# Minibinder variants against glycerophosphoryl diester phosphodiesterase

The target is glycerophosphoryl diester phosphodiesterase.

Target sequence: MYKIVSLGLIILFMAACKSGPSASKHQSPLPQFSTEGHRGARGLMPENTIPAMRKAIDLGVTTLEMDAHITRDKEVVLAHDDYINHLFMLSPEGKEISKEEAENMALYQMDYAEVRRFDVGSKFHTGFPQQQKLKTYIPRLAEVIDSVQTYLKAKNKPPVFYNIETKSKPAGDNRLHPDPENFVNLLMGVIQEKKITPWVIIQSFDLRTLQVLHQKYPQVRTSFLVQNNKPVAENLQELGFTPTVYSPNLKMVTPSLVKDSHDRGMKVVPWTANTAEEIAKLKALGVDGIISDYPNLLVAAP

Starting binder: MYFDFDDLFDDDDEDIFLEFLNQLYKAFKKKGVDDEEVKRLLEQVVRAAKEKGLDEEEMNELVEKVENFDDFLEVLEDFFRR

Computed backbone of the complex, before any changes:
């Protein structure tokens, strides 16, 4: 009789293991802790580039963080700024670009064939002095995804997550980027074509792109980027729904912010922690991941 | 304007700070500073700016002093003691 009860308990544990978190066809399980390489690994490689994504993969990150823009011919590209950035980019001829020249080089007003000719990695980056200099270009998101998948397969590594920011503001609509619905449709077109939706998180400061995603693409995880003095409840009321991730600036993170976010079922992933001290402080506060320009610091302190 | 390094994702503030660093870089290179020393000096400037803040007037003052003083290391040390 006692052995039958022990066997029943074993069956119950096996059934519980069998019913554990499932990788749905729409969403892959998030890591317990997200190590996110900011623009790939901006402190180590040219930002928002294939070399930066490969560097982050080599370091063992769970997640590649990146920024999306749209070109005139509607290509989805990786870039943080609305314009060619004269501060760290060079012309196709390898020459310095003046501020005045760059102000006429909005990505949304240029075809990708033109955008691709700019050099985003040969110039010494004064803001990230340890960054490796490497002649490279602004990539299409489609090419980045193909390169990442090929590289992971070659290294026998599991899939990574893609945390992709829509770079938009109301004042820039149809001048510097599409309106929110068109931006989201173009971005999601690439994501769906590449069949990576289960590993994608879309982040934004722009409530409107997140709201379009919630309404039209409810299977896609969202992350709400915030930098303000408002409590979690007020920011979520303005957003109008509960995202998967709450991504505050690191200076906003308190024990109460983390608790309130967790009580609402959100993960907390602050940005941008670039020192071991900042990373340790955030981990002690109980965050669920960290975005860093130096992802080597995230993975070295498991 | 007070530059808070933790606000680097504000496009206007990050660009102002990077422009300042580019001006310092050019000043250091004119003084004949080698690449490894430039990296070290710029890392110190970034760290100091993060720890105590730096407004645009202070940025311009530092660039001007580095450009005009032969002993720019003393200029930097004095600036960071503030």
């Amino acid at each position: 009789m006692y052995k039958i009860v022990s066997l029943g308990l074993i069956i119950l544990f096996m059934a519980a293991c069998k019913s554990g978190p499932s990788a749905s066809k729409h969403q892959s399980p998030l890591p317990q802790f997200s190590t996110e390489g900011h623009r790939g690994a901006r402190g180590l490689m040219p930002e928002n580039t294939i070399p930066a994504m490969r560097k982050a993969i080599d370091l063992g990150v769970t997640t590649l963080e990146m920024d999306a823009h749209i070109t005139r011919d509607k290509e989805v590209v990786l870039a943080h700024d609305d314009y060619i950035n004269h501060l760290f980019m060079l012309s196709p001829e390898g020459k310095e670009i003046s501020k005045e020249e760059a102000e006429n080089m909005a990505l949304y007003q240029m075809d990708y064939a033109e955008v691709r000719r700019f050099d985003v990695g040969s110039k010494f980056h004064t803001g990230f002095p340890q960054q490796q200099k490497l002649k490279t270009y602004i990539p299409r998101l489609a090419e980045v995804i193909d390169s990442v998948q090929t590289y992971l397969k070659a290294k026998n590594k599991p899939p990574v997550f893609y945390n992709i920011e829509t770079k938009s503001k109301p004042a820039g609509d149809n001048r510097l980027h599409p309106d929110p619905e068109n931006f989201v449709n173009l971005l999601m077109g690439v994501i769906q074509e590449k069949k990576i939706t289960p590993w994608v998180i879309i982040q934004s400061f722009d409530l409107r792109t997140l709201q379009v995603l919630h309404q039209k693409y409810p299977q896609v995880r969202t992350s709400f980027l915030v930098q303000n003095n408002k409590p979690v409840a007020e920011n979520l009321q303005e957003l109008g729904f509960t995202p998967t991730v709450y991504s505050p600036n690191l200076k906003m993170v308190t024990p109460s912010l983390v608790k309130d976010s967790h009580d609402r079922g959100m993960k907390v992933v602050p940005w941008t922690a670039n020192t071991a001290e900042e990373i340790a402080k955030l981990k002690a506060l109980g965050v669920d991941g960290i975005i860093s320009d130096y992802p080597n610091l995230l993975v070295a302190a498991p | 304007m007070y530059f808070d390094f933790d606000d680097l994702f504000d496009d206007d503030d990050e660009d102002i700070f990077l422009e300042f660093l580019n001006q310092l870089y050019k000043a250091f290179k004119k003084k004949g500073v080698d690449d490894e020393e430039v990296k070290r000096l710029l890392e110190q400037v970034v760290r100091a700016a993060k720890e105590k803040g730096l407004d645009e007037e202070e940025m311009n003052e530092l660039v001007e002093k580095v450009e005009n003083f032969d002993d720019f290391l003393e200029v930097l040390e004095d600036f960071f003691r503030r």

All structures, and all verdicts on whether binding rises, falls or holds, are computed rather than measured.

## Asp6→Ser + Phe9→Met

The binder's Asp6 lies against the target's Lys251 and near its like-charged Glu278, while Phe9 rests on the target's Trp271 and Thr272. Would these mutations be worth keeping?

Not especially; predicted binding barely changes, and the starting design remains the running best. Ser6 only grazes the target and Met9 finds no steady partner, though the binder's Phe3 reaches the target's Gly127. The original loop contacts seem dispensable.

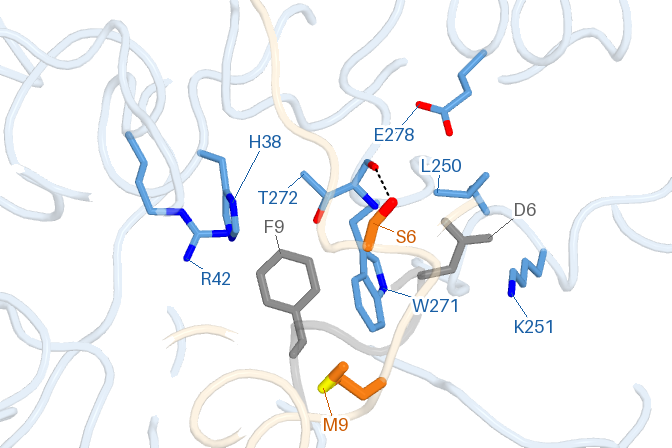
Asp6→Ser + Phe9→Met near the target's Lys251, Trp271 and Thr272, with old side chains gray, new ones orange and target residues blue. Throughout, dashed lines are the polar contacts of just the one model drawn; only those that persist from model to model count as bonds in the text.

## Asp11→Leu + Lys50→Arg

The binder's Asp11 sits near the target's Asp81, and Lys50 forms a salt bridge with the target's Glu278. Gain, loss or no change?

A predicted gain, making this the running best. In a shifted pose, Arg50 keeps the bridge, hydrogen-bonds to the target's Thr272 backbone and touches its Asn274. Leu11 has no steady contact but removes a negative charge. Arginine's extra hydrogen-bond donors or reduced repulsion could each contribute.

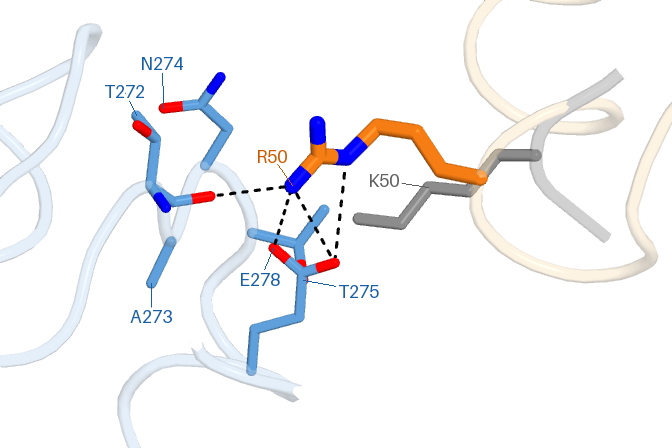
Lys50→Arg beside the target's Thr272, Asn274 and Glu278.

## Glu19→Ile + Asn22→Tyr

In the binder's first helix, Glu19 touches the target's Leu87, and Asn22 hydrogen-bonds to that residue's backbone and to the target's Thr126. Should these mutations be avoided?

Yes, predicted binding drops sharply. The variant has no reliable placement, so its contacts are unknown. A bulky tyrosine may be unable to reproduce the small amide's two bonds, though Ile19 could share the blame.

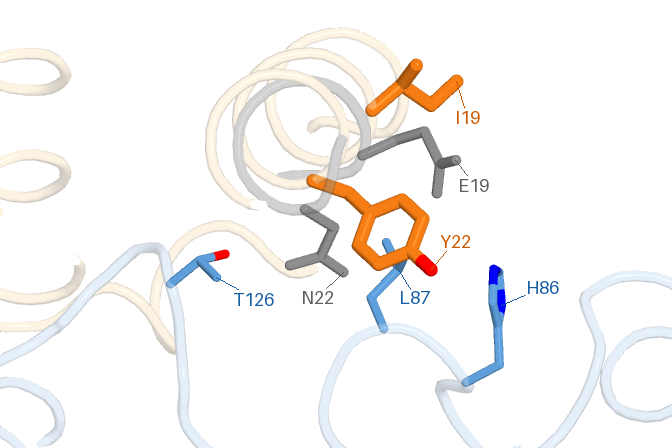
Glu19→Ile + Asn22→Tyr, overlaid on the earlier pose, near the target's Leu87 and Thr126.

## Asn22→Lys + Arg50→His

The binder's Asn22 links the target's Leu87 and Thr126, while Arg50 engages the target's Thr272, Asn274 and Glu278. How would binding shift with these mutations?

It would likely weaken greatly, and again no dependable pose emerges. Lysine cannot accept hydrogen bonds as asparagine does, and histidine is shorter than arginine and mostly uncharged; either could matter.

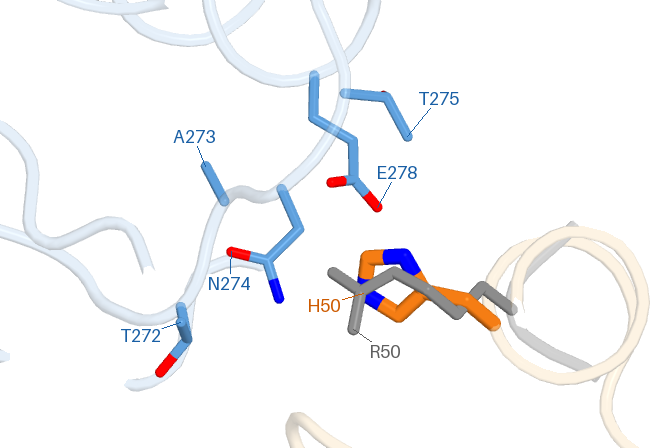
Arg50→His beside the target's Thr272, Asn274 and Glu278.

## Asn22→Asp + Lys39→Tyr

The binder's Asn22 holds its two hydrogen bonds, and Lys39, in the second helix, lies on the target's Phe124 and Pro129. If adopted, would this pair be worth keeping?

No, predicted binding declines. Tyr39 keeps both partners, but Asp22 loses the bond to the target's Leu87 backbone, plausibly because aspartate lacks asparagine's donor group. The pose moves, and the binder's Glu43 loses the target's Pro129 and Gln130.

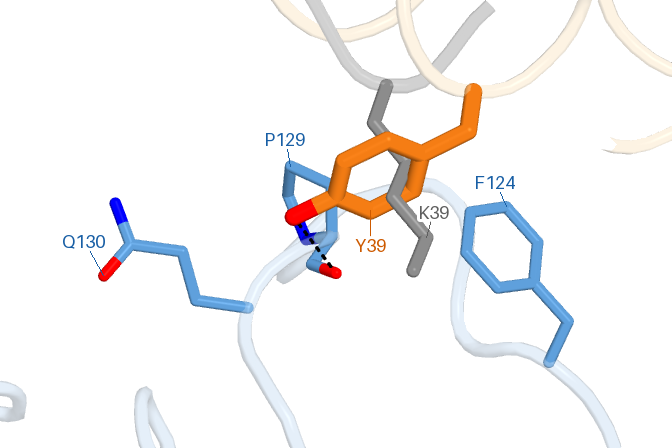
Lys39→Tyr beside the target's Phe124 and Pro129.

## Val46→Ile + Arg50→Glu

The binder's Val46 just brushes the target's Gly127, while Arg50 bonds to the target's Thr272 and Glu278. Does binding gain, lose or hold?

It gains in the prediction, and this becomes the running best. The binder repositions, with Ile46 against the target's Gly127 and Pro129 and Glu50 only skimming its Thr275. Isoleucine's extra carbon may improve the fit enough to outweigh the lost salt bridge, although neither mutation is tested alone.

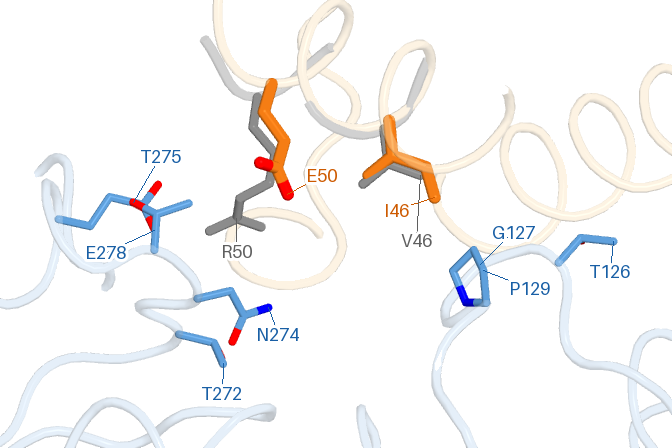
Val46→Ile + Arg50→Glu near the target's Gly127, Pro129, Thr275 and Glu278.

## Leu18→Phe + Leu42→Thr

The binder's Leu18 nestles among the target's Leu87, His125 and Thr126, and Leu42 covers the target's Phe124 and Thr126. Is this a pair to avoid?

Yes, modelled binding falls steeply. Phe18 trades the target's Thr126 for Gly127 and Phe128, while Thr42 leaves its Phe124 and scarcely reaches Thr126. Enlarging one side chain and shrinking the other probably spoils the fit around this target loop.

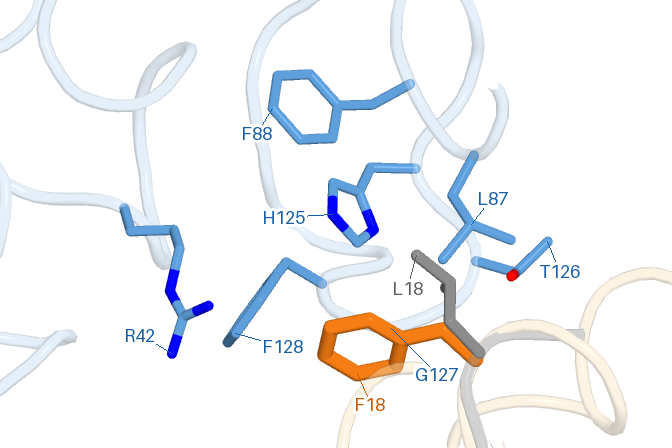
Leu18→Phe among the target's Leu87, His125, Thr126 and Phe128.

## Phe9→Arg + Leu18→Lys

The binder's Phe9 now has no steady partner, whereas Leu18 meets the target's Leu87, His125 and Thr126. What would two positive charges here do to binding?

It would probably become far weaker, with no trustworthy pose. Putting a charge into Leu18's snug site is the likelier cause, but Arg9 cannot be cleared.

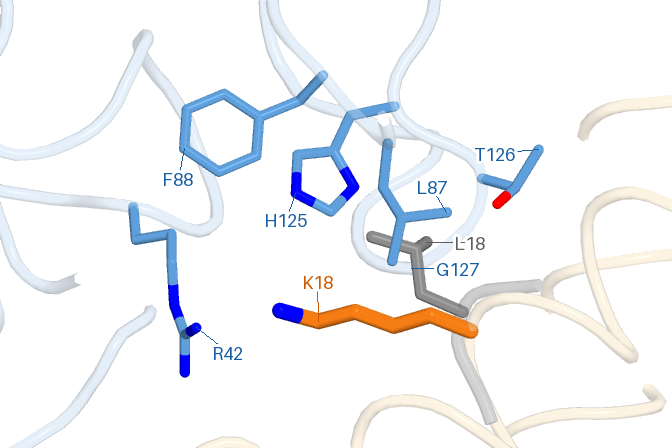
Leu18→Lys near the target's Leu87, His125 and Thr126.

## Leu11→Val + Lys39→Arg + Leu42→Tyr

The binder's Leu11 now touches the target's His80. Lys39 and Leu42 share the target's Phe124, and reach its Pro129 and Thr126 respectively. Would these mutations be worth adopting?

No, computed binding declines greatly. Val11 loses its contact, and neither Arg39 nor Tyr42 holds the target's Phe124, though both touch its Pro129. The larger side chains may push the second helix out of place.

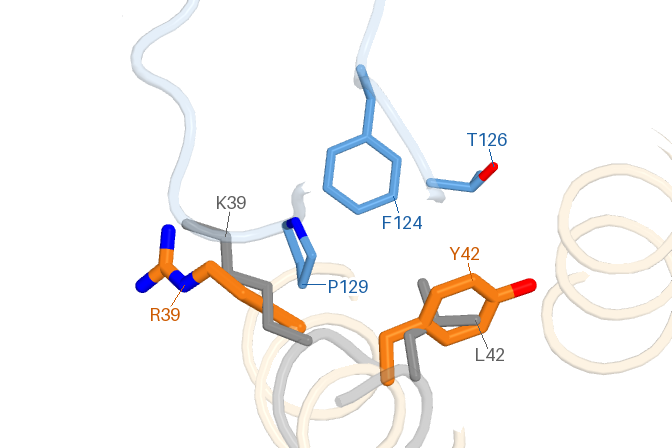
Lys39→Arg + Leu42→Tyr around the target's Phe124, Thr126 and Pro129.

## Asp6→Thr + Asp7→Phe

The binder's Asp6 grazes the target's Asn249, and Asp7 forms a salt bridge with the target's Lys251. Gain, loss or no change?

Essentially no predicted change, so the running best stays. Thr6 makes only glancing contacts and Phe7 no steady ones, while the binder's Phe9 settles on the target's Gln227. This loop seems able to exchange partners at little cost.

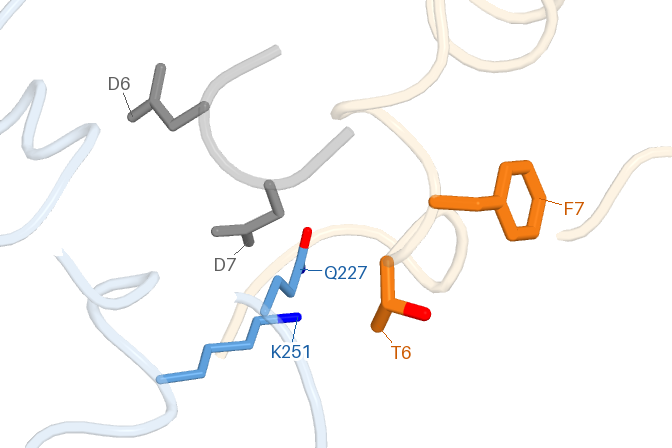
Asp6→Thr + Asp7→Phe near the target's Gln227 and Lys251, with the earlier binder overlaid on the new pose.

## Tyr2→Gly + Leu18→Gln + Glu43→Arg

The binder's Tyr2 has no steady contact, and Leu18 fills its usual site. Glu43 lies on the target's Pro129 and hydrogen-bonds to its Gln130. Should this combination be avoided?

Yes, binding is predicted to drop. Gln18 hydrogen-bonds to the target's Leu87 backbone but leaves its His125 and Thr126. Arg43 keeps both neighbours without the hydrogen bond, and Gly2 stays free. The new polar bond apparently cannot repay these losses.

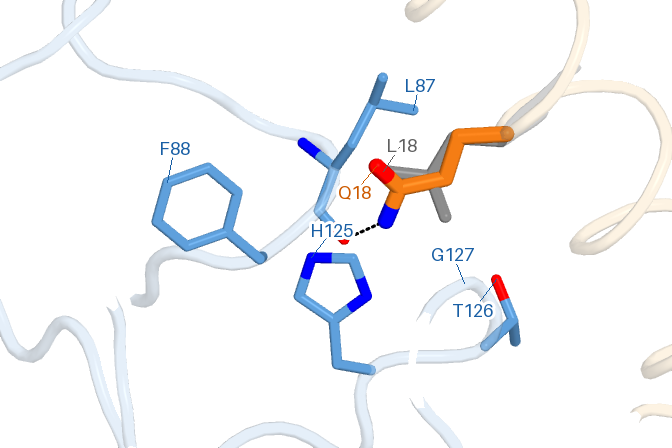
Leu18→Gln beside the target's Leu87, His125 and Thr126.

## Phe3→Tyr + Phe5→Glu + Glu50→Arg

The binder's Phe3 and Phe5 lack steady contacts, and Glu50 skims the target's Thr275. How would binding respond to these mutations?

It would probably strengthen, and this variant becomes the running best. In a shifted pose, Arg50 regains the target's Thr272 backbone and Glu278, now with Ile46 also present. Tyr3 brushes the target's Pro170, Phe205 and Leu207, while Glu5 stays free. Restored charge pairing is a plausible reason, but the loop mutations may contribute.

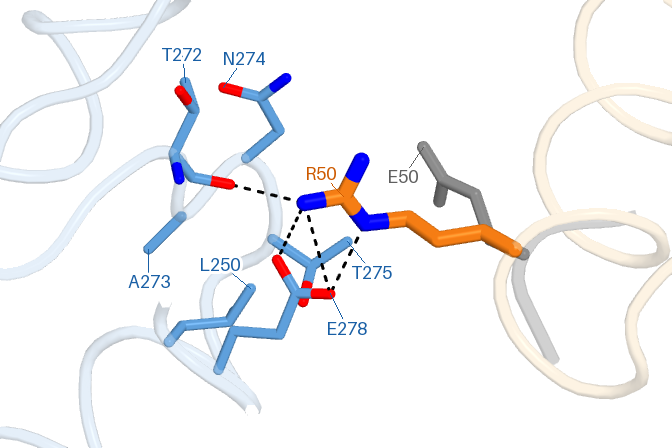
Glu50→Arg beside the target's Thr272, Thr275 and Glu278.

## Glu14→Asp + Glu43→Pro

The binder's Glu14 forms salt bridges with the target's Arg39 and Arg42, and Glu43 engages the target's Pro129 and Gln130. Would this pair be worth keeping?

No, predicted binding declines sharply. The shorter Asp14 reaches only the target's Arg42, and Pro43 only its Pro129. Proline may also distort the helix. As the pose shifts, the binder's Leu18 loses the target's Thr126, and Asn22 loses its bond to the target's Leu87.

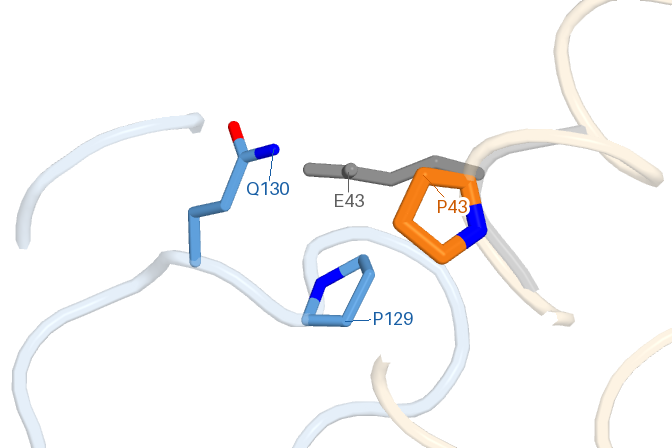
Glu43→Pro beside the target's Pro129 and Gln130.

## Phe9→Tyr + Leu18→Val + Ile46→Lys

The binder's Phe9 now rests on the target's Tyr83, Lys99, Ala102 and Glu103. Leu18 occupies its usual site, and Ile46 covers the target's Gly127 and Pro129. Does binding rise, fall or hold?

It falls greatly in the prediction. Tyr9 loses its partners, Val18 misses the target's Thr126, and Lys46 instead hydrogen-bonds to the target's Gly127 backbone and Tyr294. The binder's Glu14, Asn22 and Arg50 each lose a polar link, suggesting that poorer nonpolar fit unsettles the wider interface.

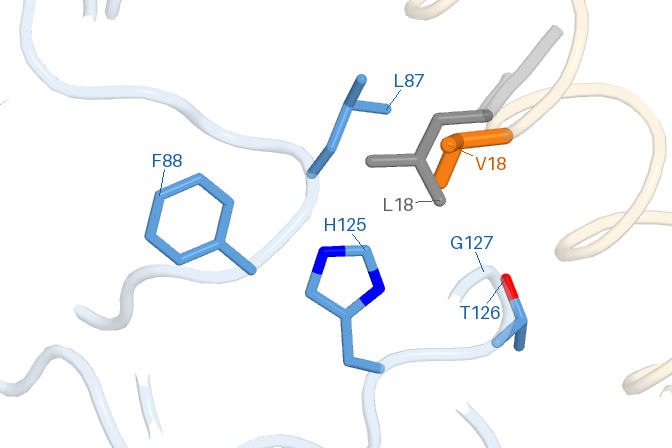
Leu18→Val among the target's Leu87, His125 and Thr126.

## What the target asks of a binder

The best design carries Phe3→Tyr + Phe5→Glu + Asp11→Leu + Val46→Ile + Lys50→Arg. It is predicted to bind far better than the start, with a confidently modelled interface.

Final binder: MYYDEDDLFDLDDEDIFLEFLNQLYKAFKKKGVDDEEVKRLLEQVIRAAREKGLDEEEMNELVEKVENFDDFLEVLEDFFRR

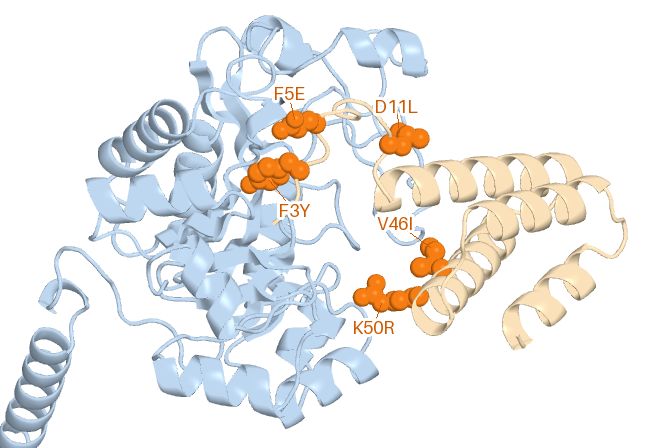
The final complex, with the target pale blue, the binder pale orange and side chains that differ from the start as orange spheres.

Because mutations come in groups, each position's role is inferred. The predictions favor two helices gripping the target's Leu87 and its loop from Phe124 to Gln130. They favor medium-sized nonpolar side chains there: the binder's Leu18, Leu42 and Ile46, supported by the unmutated Leu21 and Tyr25 and by Lys39's hydrocarbon stem.

Around this core, they favor a small amide at binder position 22, Glu43 for the target's Gln130, and a long acid at 14 for the target's Arg39 and Arg42. Arginine at 50 suits the target's Thr272 backbone and Glu278, although one improved variant does without it. The binder's N-terminal loop changes partners readily and appears more tolerant.

The predictions argue against resizing Leu18 or Leu42 or making them polar, replacing Asn22, putting lysine at 46, or placing proline in the second helix.